The DUF4352 domain-containing protein from Rhodococcus posed a mixed chemical problem. Its site, spread over strands and loops, set aromatic rings and methionines among serines and acidic side chains. A binder had to cover the greasy surfaces while accommodating polar groups that would otherwise be satisfied by water.

Target sequence: MRDGKFEFVVHSWDGTTAQLSVTNISDRPYSLAMSSQYLFDEQGRKFEPEFDWTSDLAFADLNPGQTVSGALTYILSGAVGDHLELHDSMFSGGVDVKLN

Starting minibinder, 65 residues: SSKVRRIMRWLRNNDGDFSEEDIRFLAQLLRYIEENGLDGPEYRELAEEIREVIREYEERKRRAQ

A model of the two together, with the target as the first chain:
Amino acid sequence: MRDGKFEFVVHSWDGTTAQLSVTNISDRPYSLAMSSQYLFDEQGRKFEPEFDWTSDLAFADLNPGQTVSGALTYILSGAVGDHLELHDSMFSGGVDVKLN
Amino acid sequence: SSKVRRIMRWLRNNDGDFSEEDIRFLAQLLRYIEENGLDGPEYRELAEEIREVIREYEERKRRAQ
């Protein structure tokens, strides 16, 4: 899935944790904003991923063509994940990736 | 660690041109450092640099209003 600057590939979802790769498909270096990678549950509630400094996604500067992989973990407290909305930046329109 | 060195370089080489997203990330990192008791020399230096960057960002924000 593409959002102008990044291509997102979700490899797996286990109910709380998504494994994904992010590739810079543009011709300029850009940084990934981890907190803007939203999860929406089946009731439309919005969740941000838990901050994880050990994740390669926490601070990722990507040159053109570079790929980073890692996990996004959400505390859902019994909610069931429906889709991810993955963003180039906080202000981008994002792309939806269905989890079920 | 190499990740701490990369961030220190970024903080020092950025001419105060941090986005709101950058500041949010830095605040989260500072909170993580403090909550997990990371007090080695490189983390103390990083925490100090983050505090300075956030302070300067907030000052510029006030002046622009």
């Amino acid at each position: 899935m593409r959002d102008g600057k990044f291509e997102f590939v979700v490899h797996s979802w286990d109910g709380t944790t998504a494994q994904l790769s992010v590739t810079n498909i543009s011709d300029r270096p850009y940084s990934l904003a981890m907190s803007s990678q939203y999860l929406f549950d089946e009731q439309g509630r919005k969740f941000e991923p838990e901050f994880d400094w050990t994740s390669d996604l926490a601070f990722a500067d990507l040159n053109p063509g570079q790929t980073v992989s890692g996990a996004l973990t959400y505390i859902l407290s019994g909610a069931v994940g429906d889709h991810l909305e993955l963003h180039d930046s906080m202000f981008s329109g994002g792309v939806d990736v269905k989890l079920n | 660690s190499s990740k701490v060195r990369r961030i220190m370089r970024w903080l020092r080489n950025n001419d105060g041109d941090f986005s709101e997203e950058d500041i949010r990330f830095l605040a989260q990192l500072l909170r993580y450092i403090e909550e997990n008791g990371l007090d080695g020399p490189e983390y103390r230096e990083l925490a100090e640099e983050i505090r300075e960057v956030i302070r300067e960002y907030e000052e510029r924000k006030r002046r622009a209003q």

All structures were computed, and each effect on binding was judged from a model's assessment of the interface rather than measured.

At the start, the binder's first helix lay against target Trp53 and Phe59. Its second helix covered target Phe51 and Trp53 and reached Glu48 and Met90, while the third supplied a hydrogen bond from binder Tyr43 to target Trp53. Each design was made from the best one so far, the current lead, and compared with it.

## Design 1: R6A/N13E

In the first helix, binder Arg6 hydrogen-bonded to the backbone of target Phe59, while Asn13 had no steady contact. The design ranked better and became the current lead.

The binder shifted, bringing Ala6 against target Phe59 and Asp61, and binder Arg9 formed a salt bridge with Asp61. Binder Glu21 lost its hydrogen bond to the target's Met90 backbone and approached the like-charged Glu48. The smaller residue at position 6 may have let the helix settle closer, though neither replacement was tested alone.

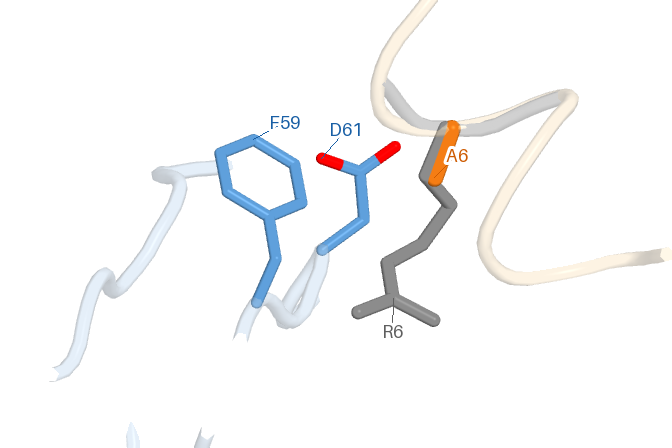
R6A near target Phe59 and Asp61, with the old binder laid onto the new pose, the old side chain gray, the new one orange and target residues blue. Only one of the repeated predictions is pictured each time, with dashes for its possible hydrogen bonds; the description keeps to bonds found in a majority of the models.

## Design 2: F25M/Y32F

Binder Phe25 and Tyr32, in the second helix, both rested on target Phe51 and Trp53. Predicted affinity fell sharply. The binder could not be placed with confidence, so no new contacts could be read. Flexible methionine may have been a poor substitute for a flat ring, or the tyrosine hydroxyl may have mattered.

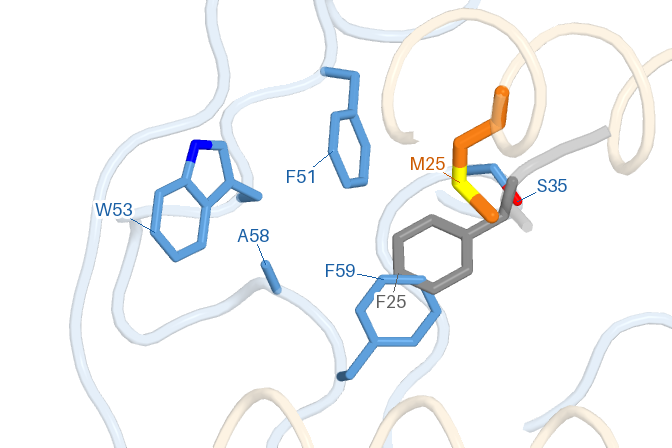
F25M near target Phe51, Trp53 and Phe59.

## Design 3: W10V/S19L

Binder Trp10 lay against target Phe59, and the loop residue Ser19 had no steady partner. This design ranked far worse, with no reliable binding geometry. Valine covers much less surface than tryptophan, a plausible cause, although the loop replacement could have contributed.

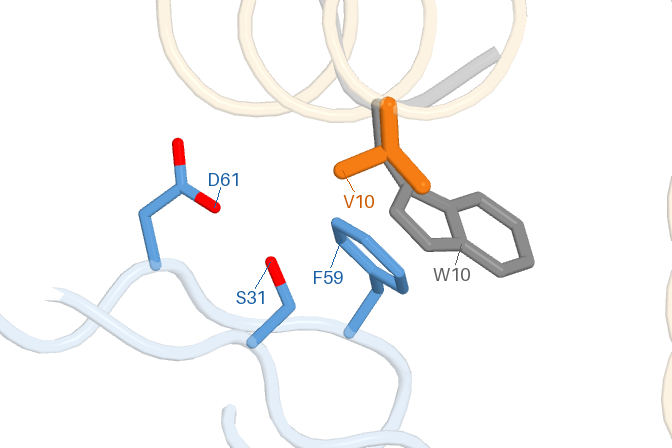
W10V laid onto the earlier pose, near target Ser31, Phe59 and Asp61.

## Design 4: I7A/Q28A

Binder Ile7 touched target Trp53 and Phe59, and binder Gln28 touched Phe51. Predicted binding was essentially unchanged, and the current lead stayed.

Ala7 reached only Phe59, while Ala28 still met Phe51. Binder Phe25 and Tyr43 lost their contacts with Trp53, but the first helix gained others with target Ser31 and Ala60. These gains and losses may have balanced.

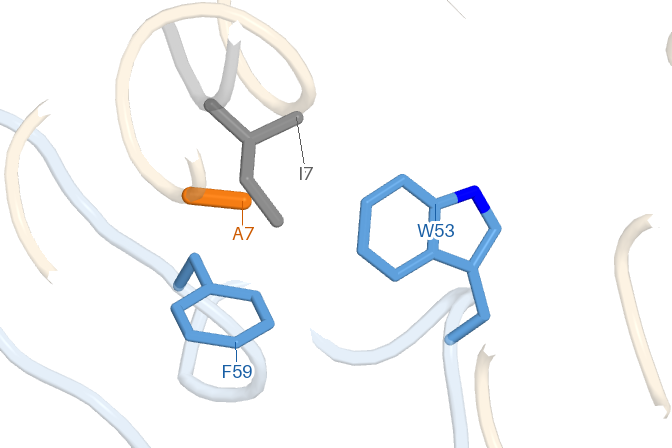
I7A beside target Trp53 and Phe59.

## Design 5: K3R/R24M

Binder Lys3 lay along target Trp53 and hydrogen-bonded to the backbones of Trp53 and Ser55. Binder Arg24 formed a salt bridge with target Glu48. The replacements were expected to hurt greatly, and the pose became uncertain. Methionine cannot form a salt bridge, and arginine's broad tip may not have fitted where lysine's did.

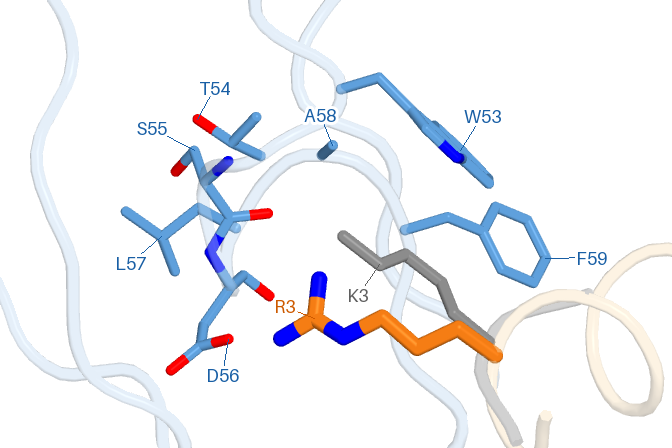
K3R laid onto the earlier pose, near target Trp53, Thr54 and Ser55.

## Design 6: R9D/E21H

Binder Arg9 paired with target Asp61, while binder Glu21 touched Tyr38 and sat near Glu48. Predicted binding was greatly reduced, leaving no dependable pose. Aspartate at position 9 probably turned attraction into repulsion, and histidine may have been too bulky at 21.

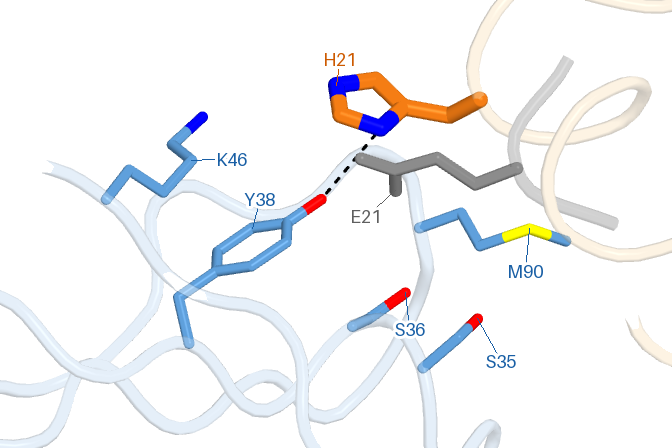
E21H near target Ser35, Tyr38 and Met90.

## Design 7: I7T/E21D

Binder Ile7 sat against the rings of target Trp53 and Phe59, and binder Glu21 against Tyr38. The pair ranked far worse, and its placement was unresolved. Since alanine had been tolerated at position 7, lost bulk was a weak explanation. Burying threonine's hydroxyl among aromatic rings seemed a likelier cost.

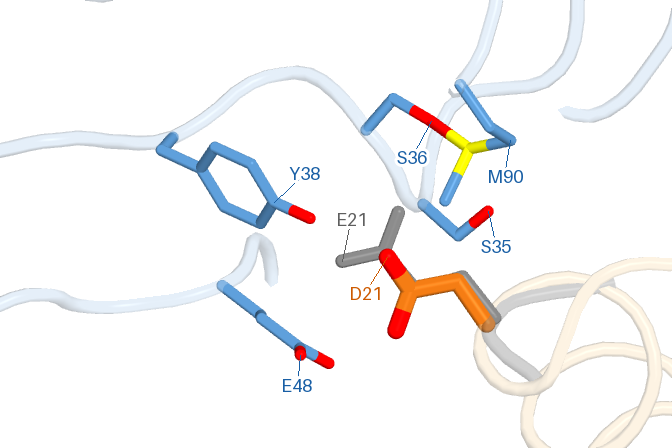
E21D laid onto the earlier pose, near target Ser35, Tyr38 and Glu48.

## Design 8: K3T/R24M

Binder Lys3 engaged the target backbone at Trp53 and Ser55, and binder Arg24 paired with Glu48. Predicted affinity fell steeply, with no trustworthy pose. R24M was shared with Design 5, casting suspicion on the lost salt bridge, but threonine was probably also too short to reproduce lysine's hydrogen bonds.

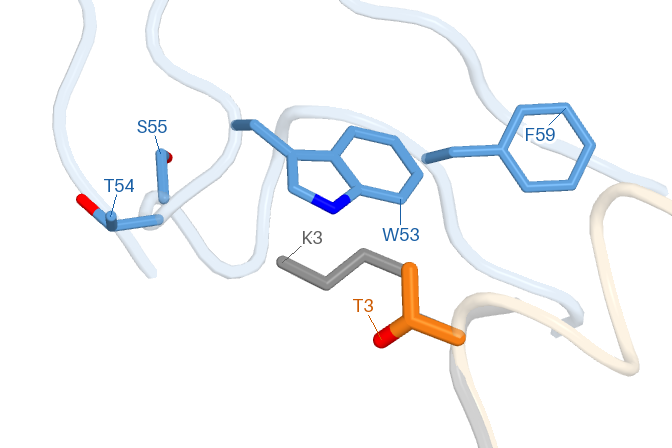
K3T laid onto the earlier pose, near target Trp53 and Ser55.

## Design 9: I7V/E21D

Binder Ile7 contacted target Trp53 and Phe59, and binder Glu21 lay by Tyr38 and Glu48. The design ranked about level with the current lead and was not kept.

Val7 retained both aromatic contacts. Asp21 hydrogen-bonded to target Tyr38 and touched Met90, but its charge remained close to Glu48. Only valine versus threonine separated this design from Design 7. Because the two have nearly the same shape, the comparison pointed to polarity at position 7 as the earlier problem.

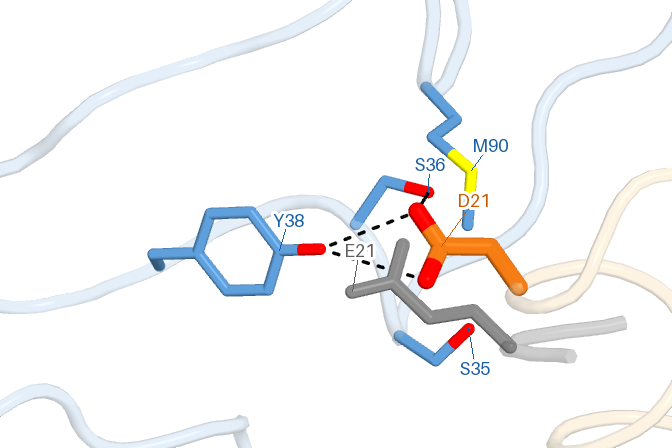
E21D near target Ser35, Tyr38 and Met90.

## Design 10: D17N/E21S

Asp17, in the binder's loop, had no steady contact, and binder Glu21 touched target Tyr38 close to Glu48. Predicted binding was greatly improved, and both replacements entered the current lead.

Asn17 rested on target Met90 and Phe91. Ser21 fitted against target Ser35, Tyr38 and Glu48, hydrogen-bonding to Tyr38. Aspartate had made that bond without an overall gain, so removing the negative charge beside Glu48 plausibly mattered more. The new loop contacts could also have accounted for the improvement.

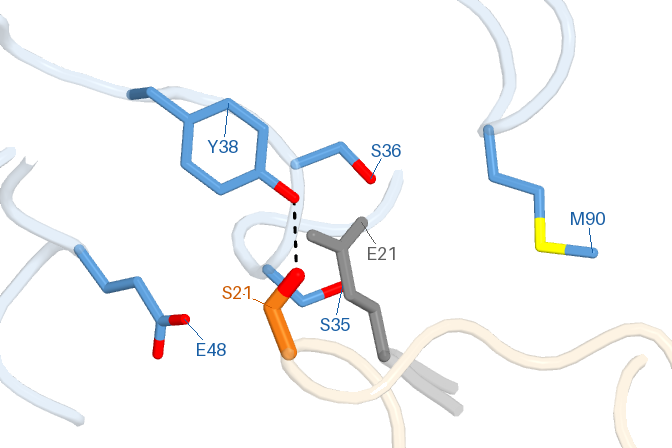
E21S near target Ser35, Tyr38 and Glu48.

## Design 11: R5S/D22T

Binder Arg5 made no lasting contact, while Asp22 hydrogen-bonded to target Ser35. Predicted affinity rose, and this design became the current lead.

Thr22 kept the hydrogen bond and also touched target Met90. Binder Trp10 gained contacts with target Ser31, Ala33 and Met90, while Ala6 lost touch with Asp61. Threonine may have suited this spot by offering a hydroxyl to the serine and a methyl group to the methionine, though its effect was not separated from that of R5S.

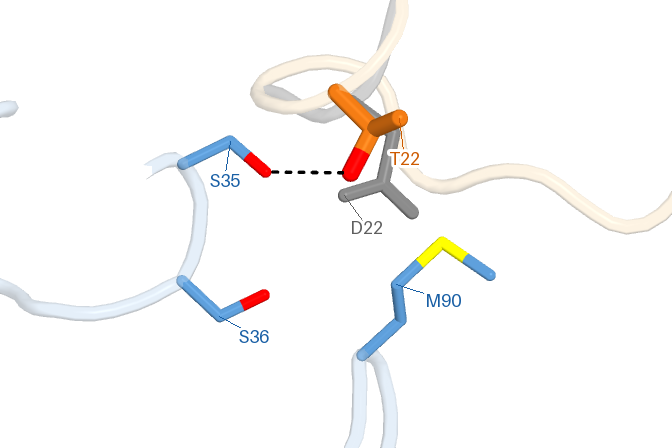
D22T near target Ser35, Ser36 and Met90.

## Design 12: A6K/I7M

Binder Ala6 and Ile7 both met target Phe59, with Ile7 also reaching Trp53. The design ranked far worse and could not be positioned reliably. Lysine restored a long, charged side chain at position 6, perhaps obstructing the helix's approach. Methionine, although nonpolar, may have needed more room than position 7 offered.

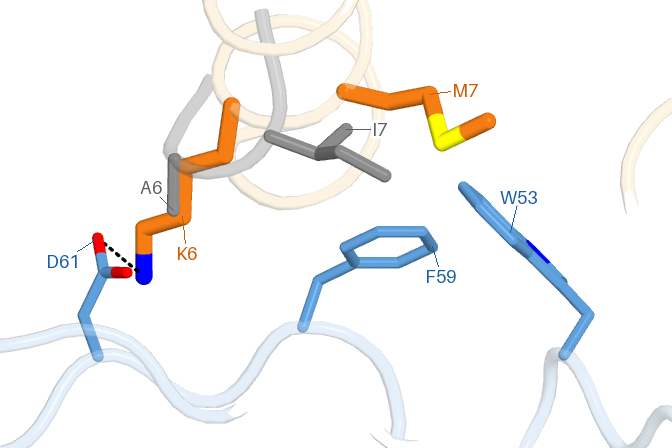
A6K and I7M near target Trp53, Phe59 and Asp61.

## Design 13: R9M/S21T

Binder Arg9 bridged to target Asp61, and binder Ser21 hydrogen-bonded to Tyr38 and the Ser35 backbone. Predicted binding was strongly reduced, and the geometry became doubtful. Methionine removed the charge needed for the bridge, while threonine's extra methyl group may have crowded a snug site. Either could have been responsible.

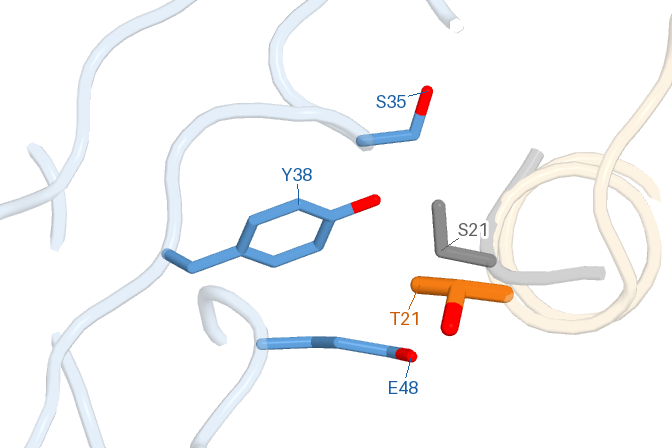
S21T laid onto the earlier pose, near target Ser35, Tyr38 and Glu48.

## Design 14: A6W/S21H

Binder Ala6 touched target Phe59, while binder Ser21 sat among Ser35, Tyr38 and Glu48. These replacements were expected to hurt badly, and no convincing pose emerged. Both put rings where small residues had been, suggesting crowding at one or both positions.

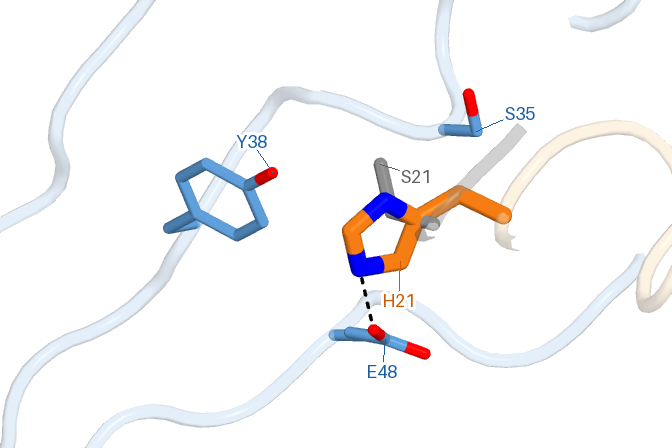
S21H near target Ser35, Tyr38 and Glu48.

## Design 15: L29Y/Y32L

Binder Leu29 and Tyr32 jointly covered target Phe51 and Trp53. With the two swapped, predicted affinity fell far below that of the current lead, and the arrangement was uncertain. The composition was identical, so the patch apparently depended on where each shape sat.

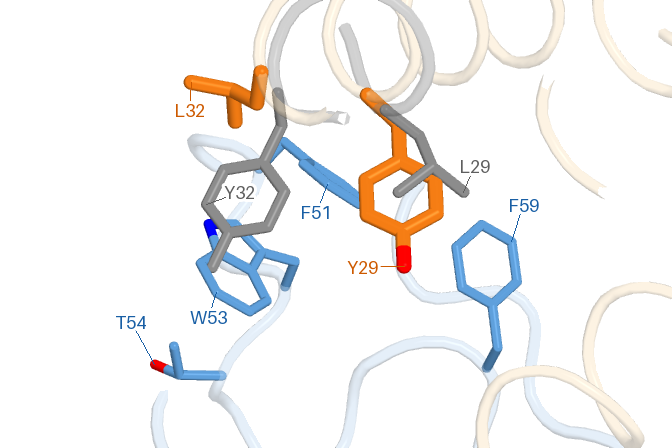
L29Y and Y32L near target Phe51 and Trp53.

## Design 16: N17L/Q28K

Binder Asn17 contacted target Phe91, and binder Gln28 contacted Phe51. Predicted binding was about the same, so neither replacement was carried forward.

Leu17 only grazed target Met90 and Phe91, which may explain why its greasier side chain brought no evident gain. Lys28 still lay against Phe51, presumably through its hydrocarbon stem. Binder Ala6 regained contact with target Asp61, while Trp10 lost Ala33.

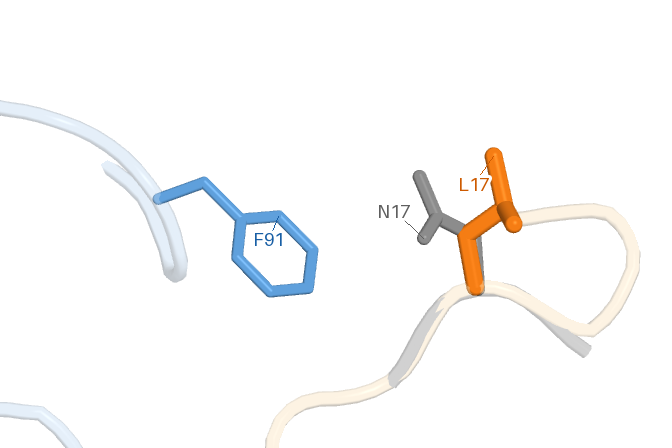
N17L beside target Phe91.

## Design 17: F25M/Q28F

In the current lead, binder Phe25 touched target Met34, Ser35, Phe51 and Trp53, and binder Gln28 bordered Phe51. The design ranked far worse, without a credible pose. Both designs containing F25M had now fared badly, suggesting that the ring mattered, although phenylalanine at 28 might also have interfered.

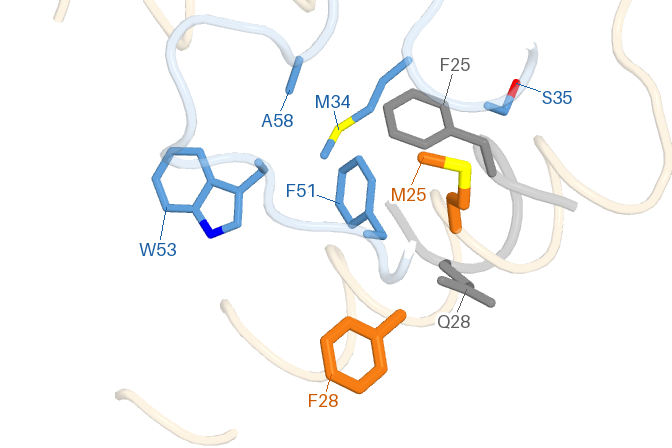
F25M and Q28F near target Met34, Phe51 and Trp53.

## Design 18: N17H/R24V

Binder Asn17 lay against target Phe91, and binder Arg24 paired with Glu48. A large fall in predicted affinity followed, and the binder's position was unclear. Position 17 had accepted leucine, making the lost salt bridge the likelier cause, though histidine could not be cleared.

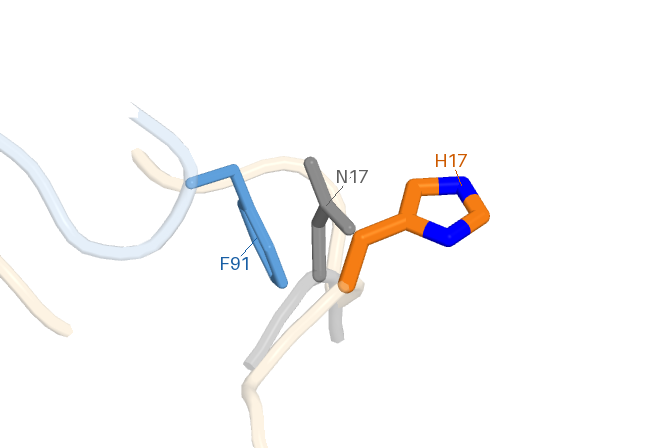
N17H laid onto the earlier pose, beside target Phe91.

## Design 19: R9A/Q28Y

Binder Arg9 paired with target Asp61, and binder Gln28 touched Phe51. Predicted binding was much reduced, with no secure placement. Losing the salt bridge was a plausible reason, but an aromatic ring at 28 had also accompanied the drop in Design 17.

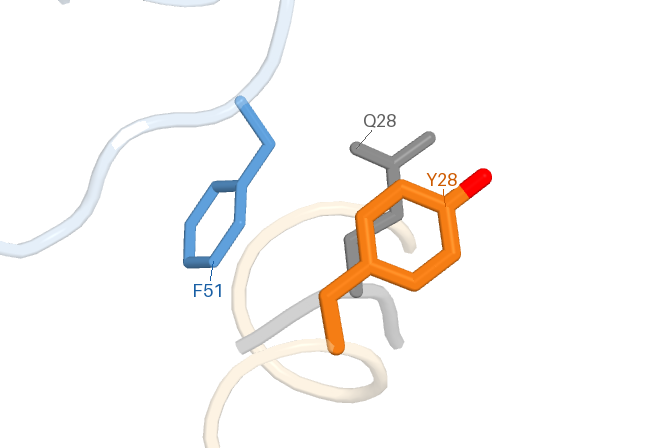
Q28Y beside target Phe51.

## The final design

Design 11 was the best overall. It carried R5S/R6A/N13E/D17N/E21S/D22T, ranked far better than the start and had a confidently predicted interface.

Final sequence: SSKVSAIMRWLRENDGNFSESTIRFLAQLLRYIEENGLDGPEYRELAEEIREVIREYEERKRRAQ

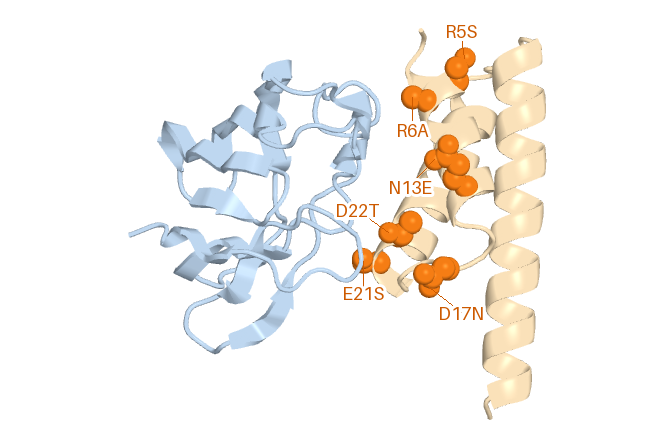
The whole final complex, with the target pale blue, the binder pale orange and side chains that differ from the start as orange spheres.

## What the target wanted

The predictions favored a closely fitted nonpolar surface over target Phe51, Trp53 and Phe59, supplied by binder Ile7, Trp10, Phe25, Leu29 and Tyr32. Rings at 10, 25 and 32 and leucine at 29 appeared worth preserving. Position 7 accepted smaller nonpolar residues but not threonine. Position 28 accepted alanine or lysine, whereas both designs with a ring there ranked far worse.

Around that core, the predictions favored binder Arg9 opposite target Asp61, Arg24 opposite Glu48, and Lys3 at the backbone of Trp53 and Ser55. Every design that replaced one of these ranked far worse, though each also carried a second replacement. Binder Tyr43 added a hydrogen bond to Trp53 but was never varied.

The predicted gains came with small or neutral binder residues: alanine at 6 against Phe59, asparagine at 17 by Phe91, serine at 21 beside Tyr38 and Glu48, and threonine at 22 between Ser35 and Met90. Contacts did not explain any contribution from R5S or N13E. Overall, the predictions argued against bulk at 6 or 21, negative charge near the target's acidic residues, and loss of the rings and salt bridges already in place.